# A nanobody against an ArsR/SmtB family transcription factor

The target is an ArsR/SmtB family transcription factor from Actinomycetes. The site is a largely helical surface with adjoining loop and strand residues.

Target sequence: MPDPIDGVFAALADPTRRAILARLATGDATAGELAADFPISAQAVSKHLNVLETAGLIVRTREAQRRWCRIVPAQVRSVADWASQYERLWEERYDALDDYLGRLQQQQPKPQEEP

Starting nanobody: QVKLQESGGGLVQPGESLTLSCAVSVRLSNFNALGWYRQAPGKQREMVASIYPGDIELYLDSVKGRFTVSRDNTKNTVKLQMNSLKPEDTAIYYCNAREFYRGGRTDYWGQGTQVTVSS

Folding the sequences together gives this model.
Amino acid sequence: MPDPIDGVFAALADPTRRAILARLATGDATAGELAADFPISAQAVSKHLNVLETAGLIVRTREAQRRWCRIVPAQVRSVADWASQYERLWEERYDALDDYLGRLQQQQPKPQEEP
Amino acid sequence: QVKLQESGGGLVQPGESLTLSCAVSVRLSNFNALGWYRQAPGKQREMVASIYPGDIELYLDSVKGRFTVSRDNTKNTVKLQMNSLKPEDTAIYYCNAREFYRGGRTDYWGQGTQVTVSS
């Protein structure tokens, strides 16, 4: 079975789709408003929105005669969750840098600081 | 009052470079998108390069690799570096700032600066 996050990464591999999501993070918009906000055709916007919706990154809802697009924060979070498994790599670099800085401080007297 | 003031336009030869600058009267962080549009005689205004939320830069296909948009939040300026200019880049260039909200946006425009690339 394909990994669900594969669809999310594929959808985010396009700078226009990332910009659309960032725009939706500032507030919901219709497909027509997004087409006016970005330098692409309405057909291209519709294709981008389909990709984002299939990946679960947006939902479309109908309120009265308007069809709203809304970002799904939980699905965006899946990228952050995926990346967080690698935090040990830069935590280890922080530890190494902290150790190095500590050794430098032991070579020199510390000035007294008061708030 | 939000005011945008372009500078740096002029007449150049093909292959030359220009830097456009836009002074903005308020903090750039007040806006969700910042960029440059252009309008040639008889044509509709088109986006050339813009910085969208998340620092995502979008470019018109015909200028990709030649133009670079940037911003300096300390000086409240937006710049467009235009390299390898071609006669088809001749247009009035407008600075644009946008605020996005649910169901809408507000655009702020400068007065434009002329860029002419001789044929």

Numbering is sequential along each chain, without an antibody scheme. All structures and binding effects here come from computation, not measurement.

Initially, the binder's CDR2 loop lies against target Pro15, Arg18, Ala19, Ala22 and Phe38, while CDR3 reaches target Arg23, Asp28, Asp37 and Glu63. Each candidate carries substitutions in the working design, the best binder so far, and is compared with it.

## CDR3 and the neighbouring CDR2 loop

What happens on changing phenylalanine 100 to lysine?

Result: Binding is predicted to be greatly impaired. The CDR3 ring rests against target Arg23 and Asp37, whereas the lysine candidate has no reliable placement. Losing a flat surface and adding positive charge near an arginine may both hurt.

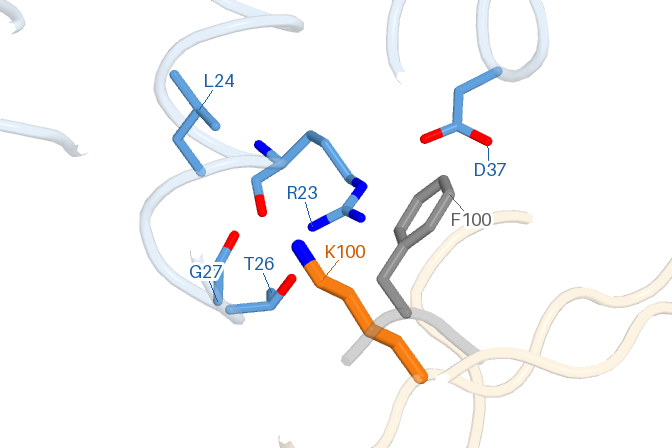
Phenylalanine 100 to lysine, overlaid on the earlier pose near target Arg23 and Asp37, with the old side chain gray, the new orange and target residues blue. These views use one predicted model apiece and draw its polar contacts as dashes; the text counts only contacts that most of the models share.

How about isoleucine 56 to serine, phenylalanine 100 to histidine, tyrosine 101 to arginine and glycine 103 to serine?

Result: This candidate ranks far worse. Two nonpolar contact residues become polar, including Ile56, which covers target Pro15, Arg18 and Ala19. No dependable pose emerges, and no single substitution can be blamed.

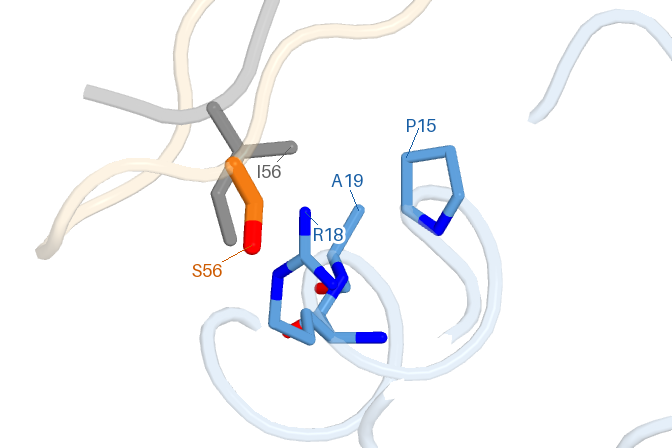
Isoleucine 56 to serine, with target Pro15, Arg18 and Ala19.

What does arginine 98 to phenylalanine do?

Result: It underperforms badly in silico. Arg98 in CDR3 hydrogen-bonds to the backbone of target Asp37, which a phenyl ring cannot do. With the pose now uncertain, the cause could be the ring's shape as much as the lost bond.

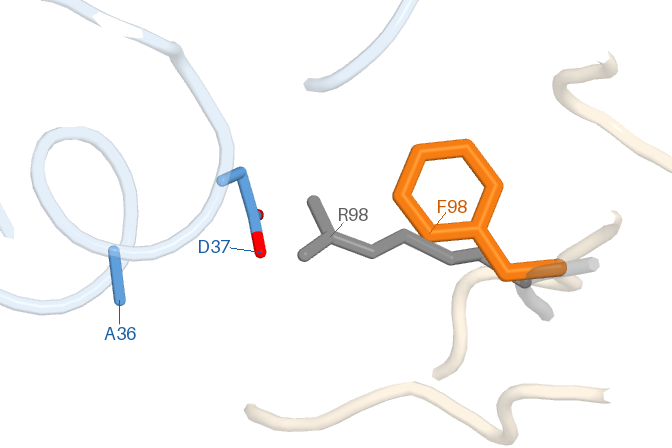
Arginine 98 to phenylalanine, with target Ala36 and Asp37.

What follows from isoleucine 56 to leucine, phenylalanine 100 to tryptophan, tyrosine 101 to phenylalanine and arginine 105 to glycine?

Result: The candidate is far inferior by the score. Leu56 loses target Pro15 and Ala19, and Trp100 shifts from target Asp37 toward Ala22 and Thr26. Gly105 gives up the salt bridge to Asp37, though binder Arg98 forms one instead. Any of these shifts could contribute.

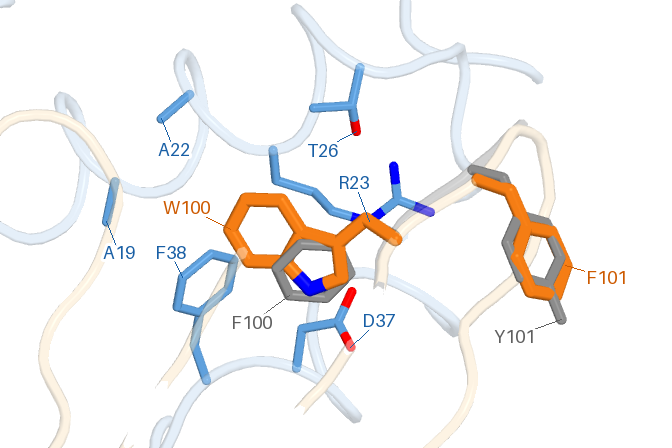
Phenylalanine 100 to tryptophan and tyrosine 101 to phenylalanine, with target Ala22, Arg23, Thr26 and Asp37.

What about isoleucine 56 to histidine?

Result: It ranks worse. His56 keeps target Arg18 and Ala19, but both it and binder Leu58 lose target Pro15, and binder Tyr101 loses its backbone bond to target Arg23. A polar ring seems poorly suited to this mostly nonpolar patch.

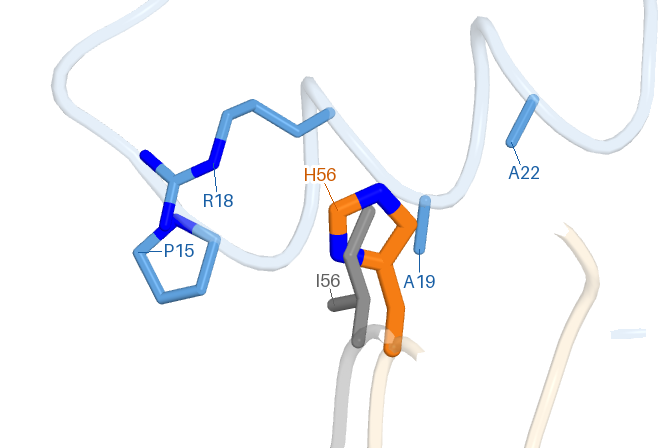
Isoleucine 56 to histidine, with target Pro15, Arg18 and Ala19.

How does tyrosine 101 to histidine fare?

Result: The substitution is predicted to impair binding. Either residue hydrogen-bonds to target Arg23 through its own backbone, so the contacts leave the decline unexplained.

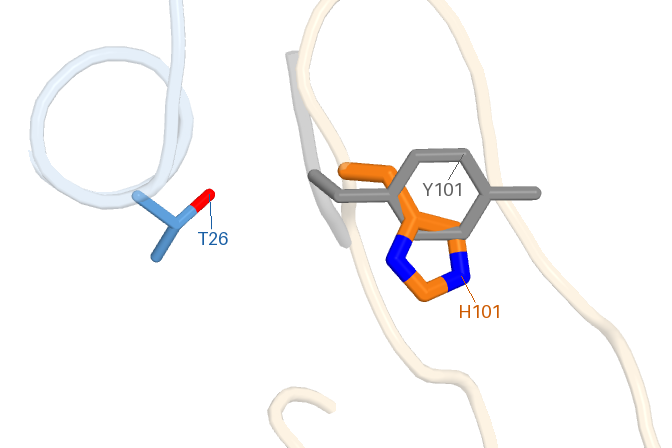
Tyrosine 101 to histidine, with target Thr26.

What comes of proline 53 to isoleucine, arginine 98 to alanine, glycine 103 to asparagine and arginine 105 to glutamate?

Result: The combination ranks much worse and finds no settled pose. Glu105 puts negative charge where arginine pairs with target Asp37, and Asn103 may disturb glycine's backbone bond with target Asp28. Neither explanation is isolated.

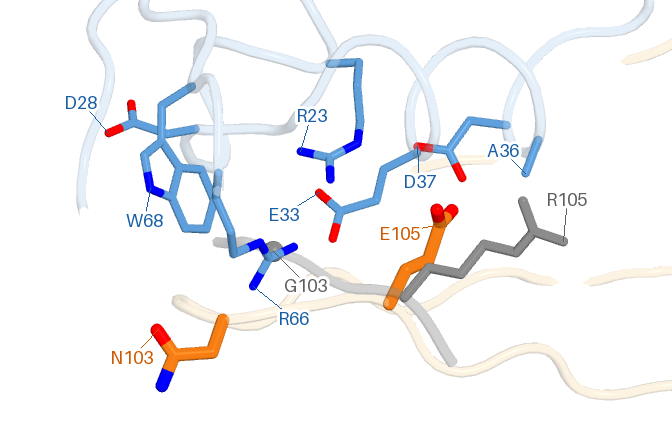
Glycine 103 to asparagine and arginine 105 to glutamate, overlaid on the earlier pose near target Asp28 and Asp37.

## CDR2 and the target's helices

What is the effect of proline 53 to phenylalanine?

Result: It is predicted to improve binding and becomes the working design. Proline in this CDR2 position touches only target Ala22, while the phenyl ring also reaches Arg23 and Thr26. Broader coverage of the helix probably outweighs binder Leu58 losing target Phe38.

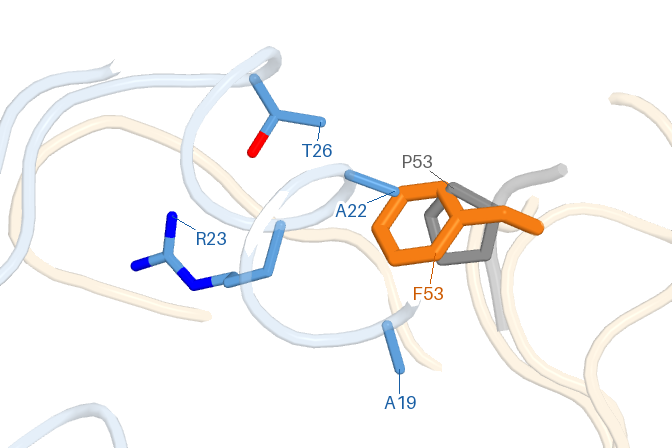
Proline 53 to phenylalanine, with target Ala22, Arg23 and Thr26.

What about asparagine 30 to aspartate, tyrosine 52 to phenylalanine, glutamate 57 to threonine and arginine 98 to isoleucine?

Result: This candidate outperforms in silico, and all four substitutions carry forward. Phe52 keeps target Ala19 and Phe38 and adds Pro39, while binder Met47 and Leu58 gain contact with Phe38. Positions 30, 57 and now 98 make no lasting contact, so Arg98's hydrogen bond is dispensable here. Better nonpolar packing may explain the shared gain.

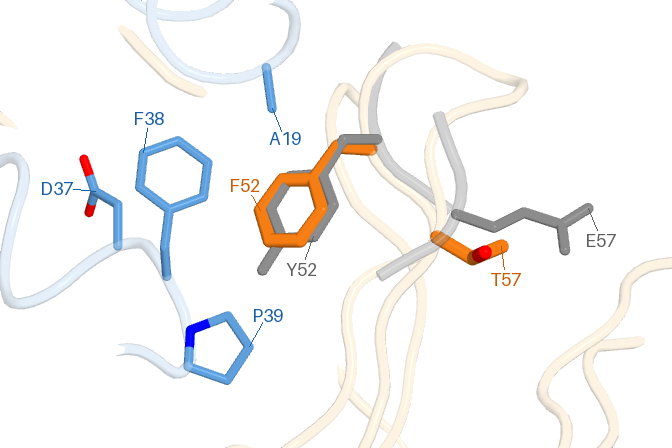
Tyrosine 52 to phenylalanine and glutamate 57 to threonine, with target Ala19, Phe38 and Pro39.

How does isoleucine 56 to valine compare?

Result: It is inferior by the score. Valine holds target Pro15 and Ala19 but misses Arg18, and binder Met47 loses target Phe38. The shorter side chain probably covers too little of the patch.

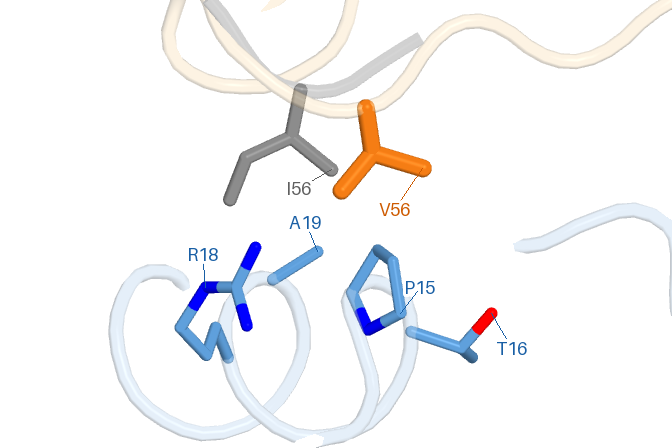
Isoleucine 56 to valine, with target Pro15, Arg18 and Ala19.

What happens with phenylalanine 52 to tryptophan, leucine 58 to arginine, phenylalanine 100 to leucine and glycine 103 to aspartate?

Result: Together they rank far worse, with no trustworthy pose. Arg58 brings charge to where leucine meets target Pro15, Thr16, Phe38 and Pro39, and Asp103 could repel target Asp28. The individual effects cannot be separated.

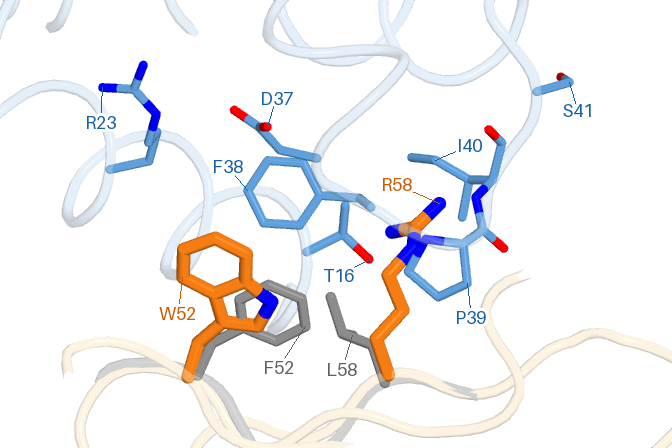
Leucine 58 to arginine and phenylalanine 52 to tryptophan, overlaid on the earlier pose near target Thr16, Phe38 and Pro39.

## Both loops around target Asp37 and Phe38

What does arginine 105 to lysine do?

Result: It underperforms in silico. Lysine keeps the salt bridge to target Asp37 but drops the hydrogen bond to the backbone of target Ala36. Arginine's branched tip probably serves both partners more easily.

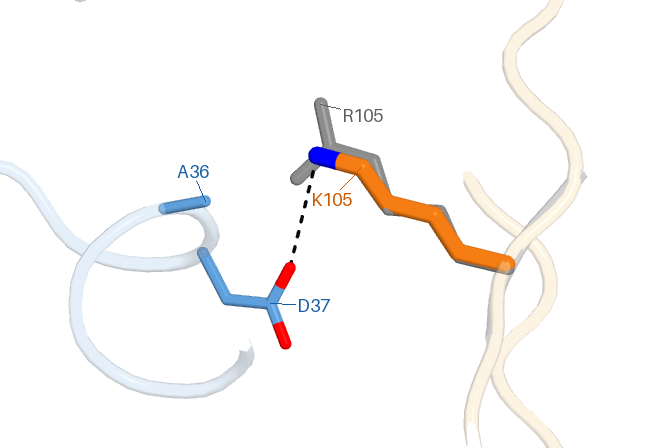
Arginine 105 to lysine, with target Ala36 and Asp37.

How about leucine 28 to isoleucine, phenylalanine 52 to asparagine, leucine 58 to isoleucine and phenylalanine 100 to tyrosine?

Result: The set is predicted to impair binding severely, and its placement is unresolved. Leu28 in CDR1 has no stable contact to lose, but Asn52 removes a ring from target Ala19, Phe38 and Pro39. That is one plausible cause among several.

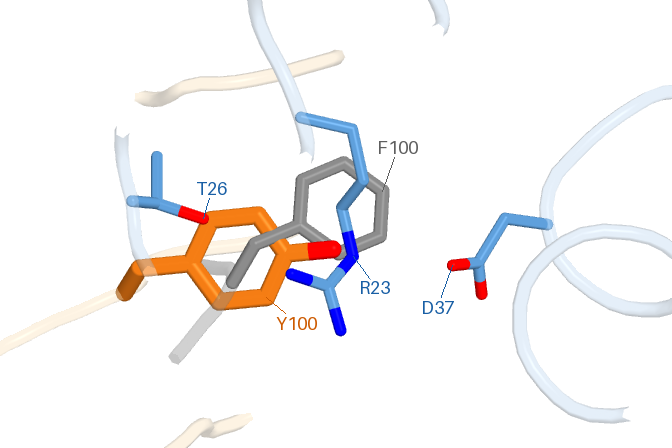
Phenylalanine 100 to tyrosine, overlaid on the earlier pose near target Arg23, Thr26 and Asp37.

What follows from aspartate 55 to phenylalanine, isoleucine 56 to phenylalanine, leucine 58 to threonine and tyrosine 101 to phenylalanine?

Result: The candidate is superior by the score and becomes the working design. Position 55, previously without steady contact, now lies against target Arg18 and Ala19. Phe56 spans target Pro15, Thr16, Ala19 and Phe38, largely replacing position 58, whose threonine only grazes the target. Phe101 keeps its backbone bond, while binder Arg105 loses its bond to target Ala36. Wider aromatic coverage may drive the gain, though no substitution earns individual credit.

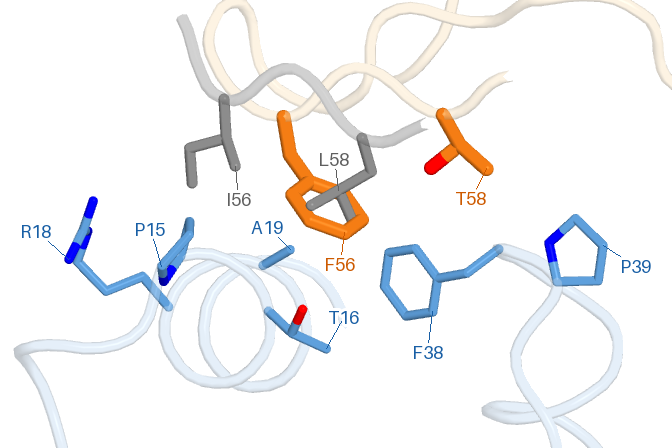
Isoleucine 56 to phenylalanine and leucine 58 to threonine, with target Pro15, Thr16, Ala19 and Phe38.

## Aromatic and charged positions in both loops

What comes of phenylalanine 56 to tryptophan, phenylalanine 101 to threonine, arginine 102 to lysine and arginine 105 to histidine?

Result: This candidate ranks much worse. Trp56 adds target Pro39 and Thr101 keeps its backbone bond. However, Lys102 loses target Trp68 and the salt bridge to Asp28, and His105 only brushes target Asp37. Weaker charge pairing may outweigh the extra packing.

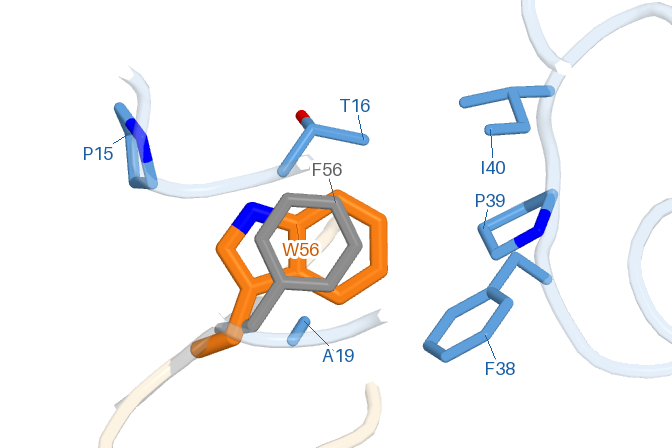
Phenylalanine 56 to tryptophan, with target Pro15, Thr16, Phe38 and Pro39.

What about phenylalanine 56 to glutamine?

Result: Glutamine is far inferior by the score. It retains target Pro15 and Ala19 but loses Thr16 and Phe38. A flexible polar side chain appears a poor replacement for the ring across this patch.

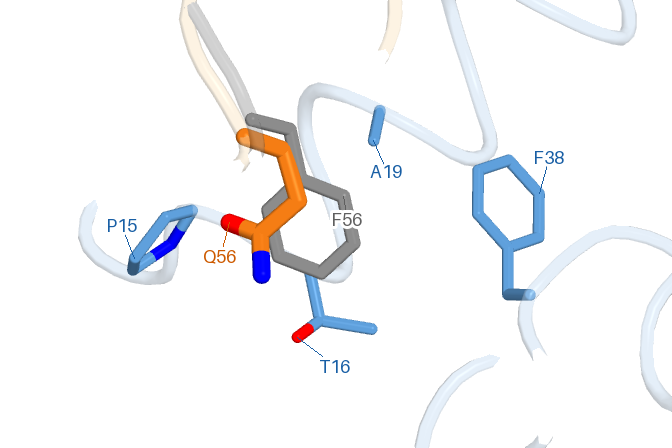
Phenylalanine 56 to glutamine, with target Pro15, Thr16, Ala19 and Phe38.

What happens with phenylalanine 100 to arginine, phenylalanine 101 to tyrosine, arginine 102 to glutamine and arginine 105 to lysine?

Result: The candidate underperforms heavily in silico and lacks a reliable pose. Gln102 cannot form arginine's salt bridges with target Asp28 and Glu63, and Arg100 may repel target Arg23. Their separate roles remain unknown.

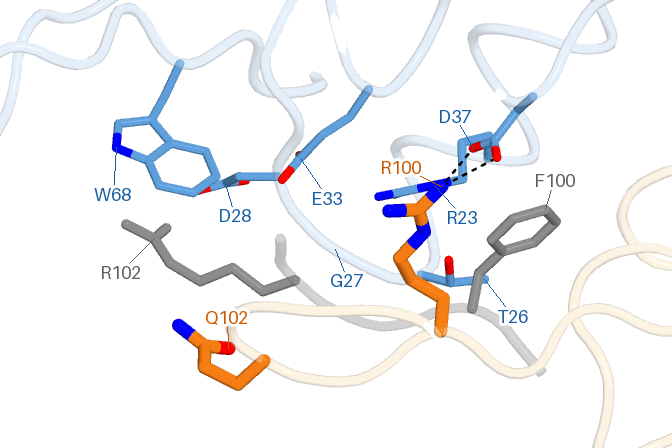
Arginine 102 to glutamine and phenylalanine 100 to arginine, with target Arg23, Asp28, Asp37 and Trp68.

How does phenylalanine 53 to tryptophan fare?

Result: It ranks worse. Both rings meet target Ala22, Arg23 and Phe38, so the extra bulk gains no new partner, and the contacts do not account for the drop.

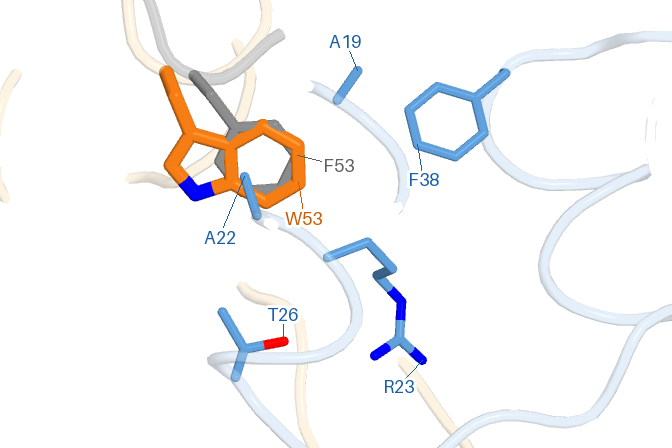
Phenylalanine 53 to tryptophan, with target Ala22, Arg23 and Phe38.

## The whole interface

The best design is the candidate that introduces Phe55, Phe56, Thr58 and Phe101, on top of the earlier Asp30, Phe52, Phe53, Thr57 and Ile98. It ranks far better than the start, with a confidently modelled interface.

Final sequence: QVKLQESGGGLVQPGESLTLSCAVSVRLSDFNALGWYRQAPGKQREMVASIFFGFFTTYLDSVKGRFTVSRDNTKNTVKLQMNSLKPEDTAIYYCNAIEFFRGGRTDYWGQGTQVTVSS

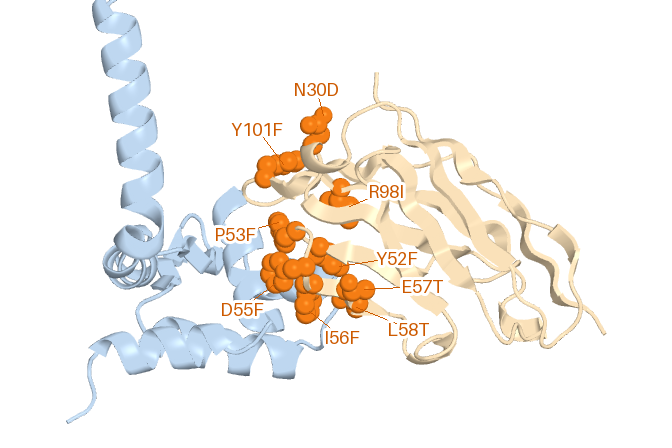
The final complex, with the target pale blue, the binder pale orange and side chains that differ from the start as orange spheres.

The predictions favor nonpolar rings in CDR2, covering the target from Pro15 to Arg23 and around Phe38. Phenylalanine has direct support at binder positions 53 and 56, while at 52 and 55 it is supported only within combinations.

In CDR3, they favor keeping Phe100 against target Arg23, Thr26 and Asp37, and Arg105 paired with Asp37. Arg102 pairs with target Asp28 and Glu63 despite the nearby like charge of target Arg70, although it is never varied alone. Binder Phe101, Gly103 and Gly104 supply backbone hydrogen bonds to target Arg23 and Asp28.

The predictions argue against polar or smaller side chains at binder position 56, tryptophan at 53, phenylalanine at 98, histidine at 101, and lysine at 100 or 105.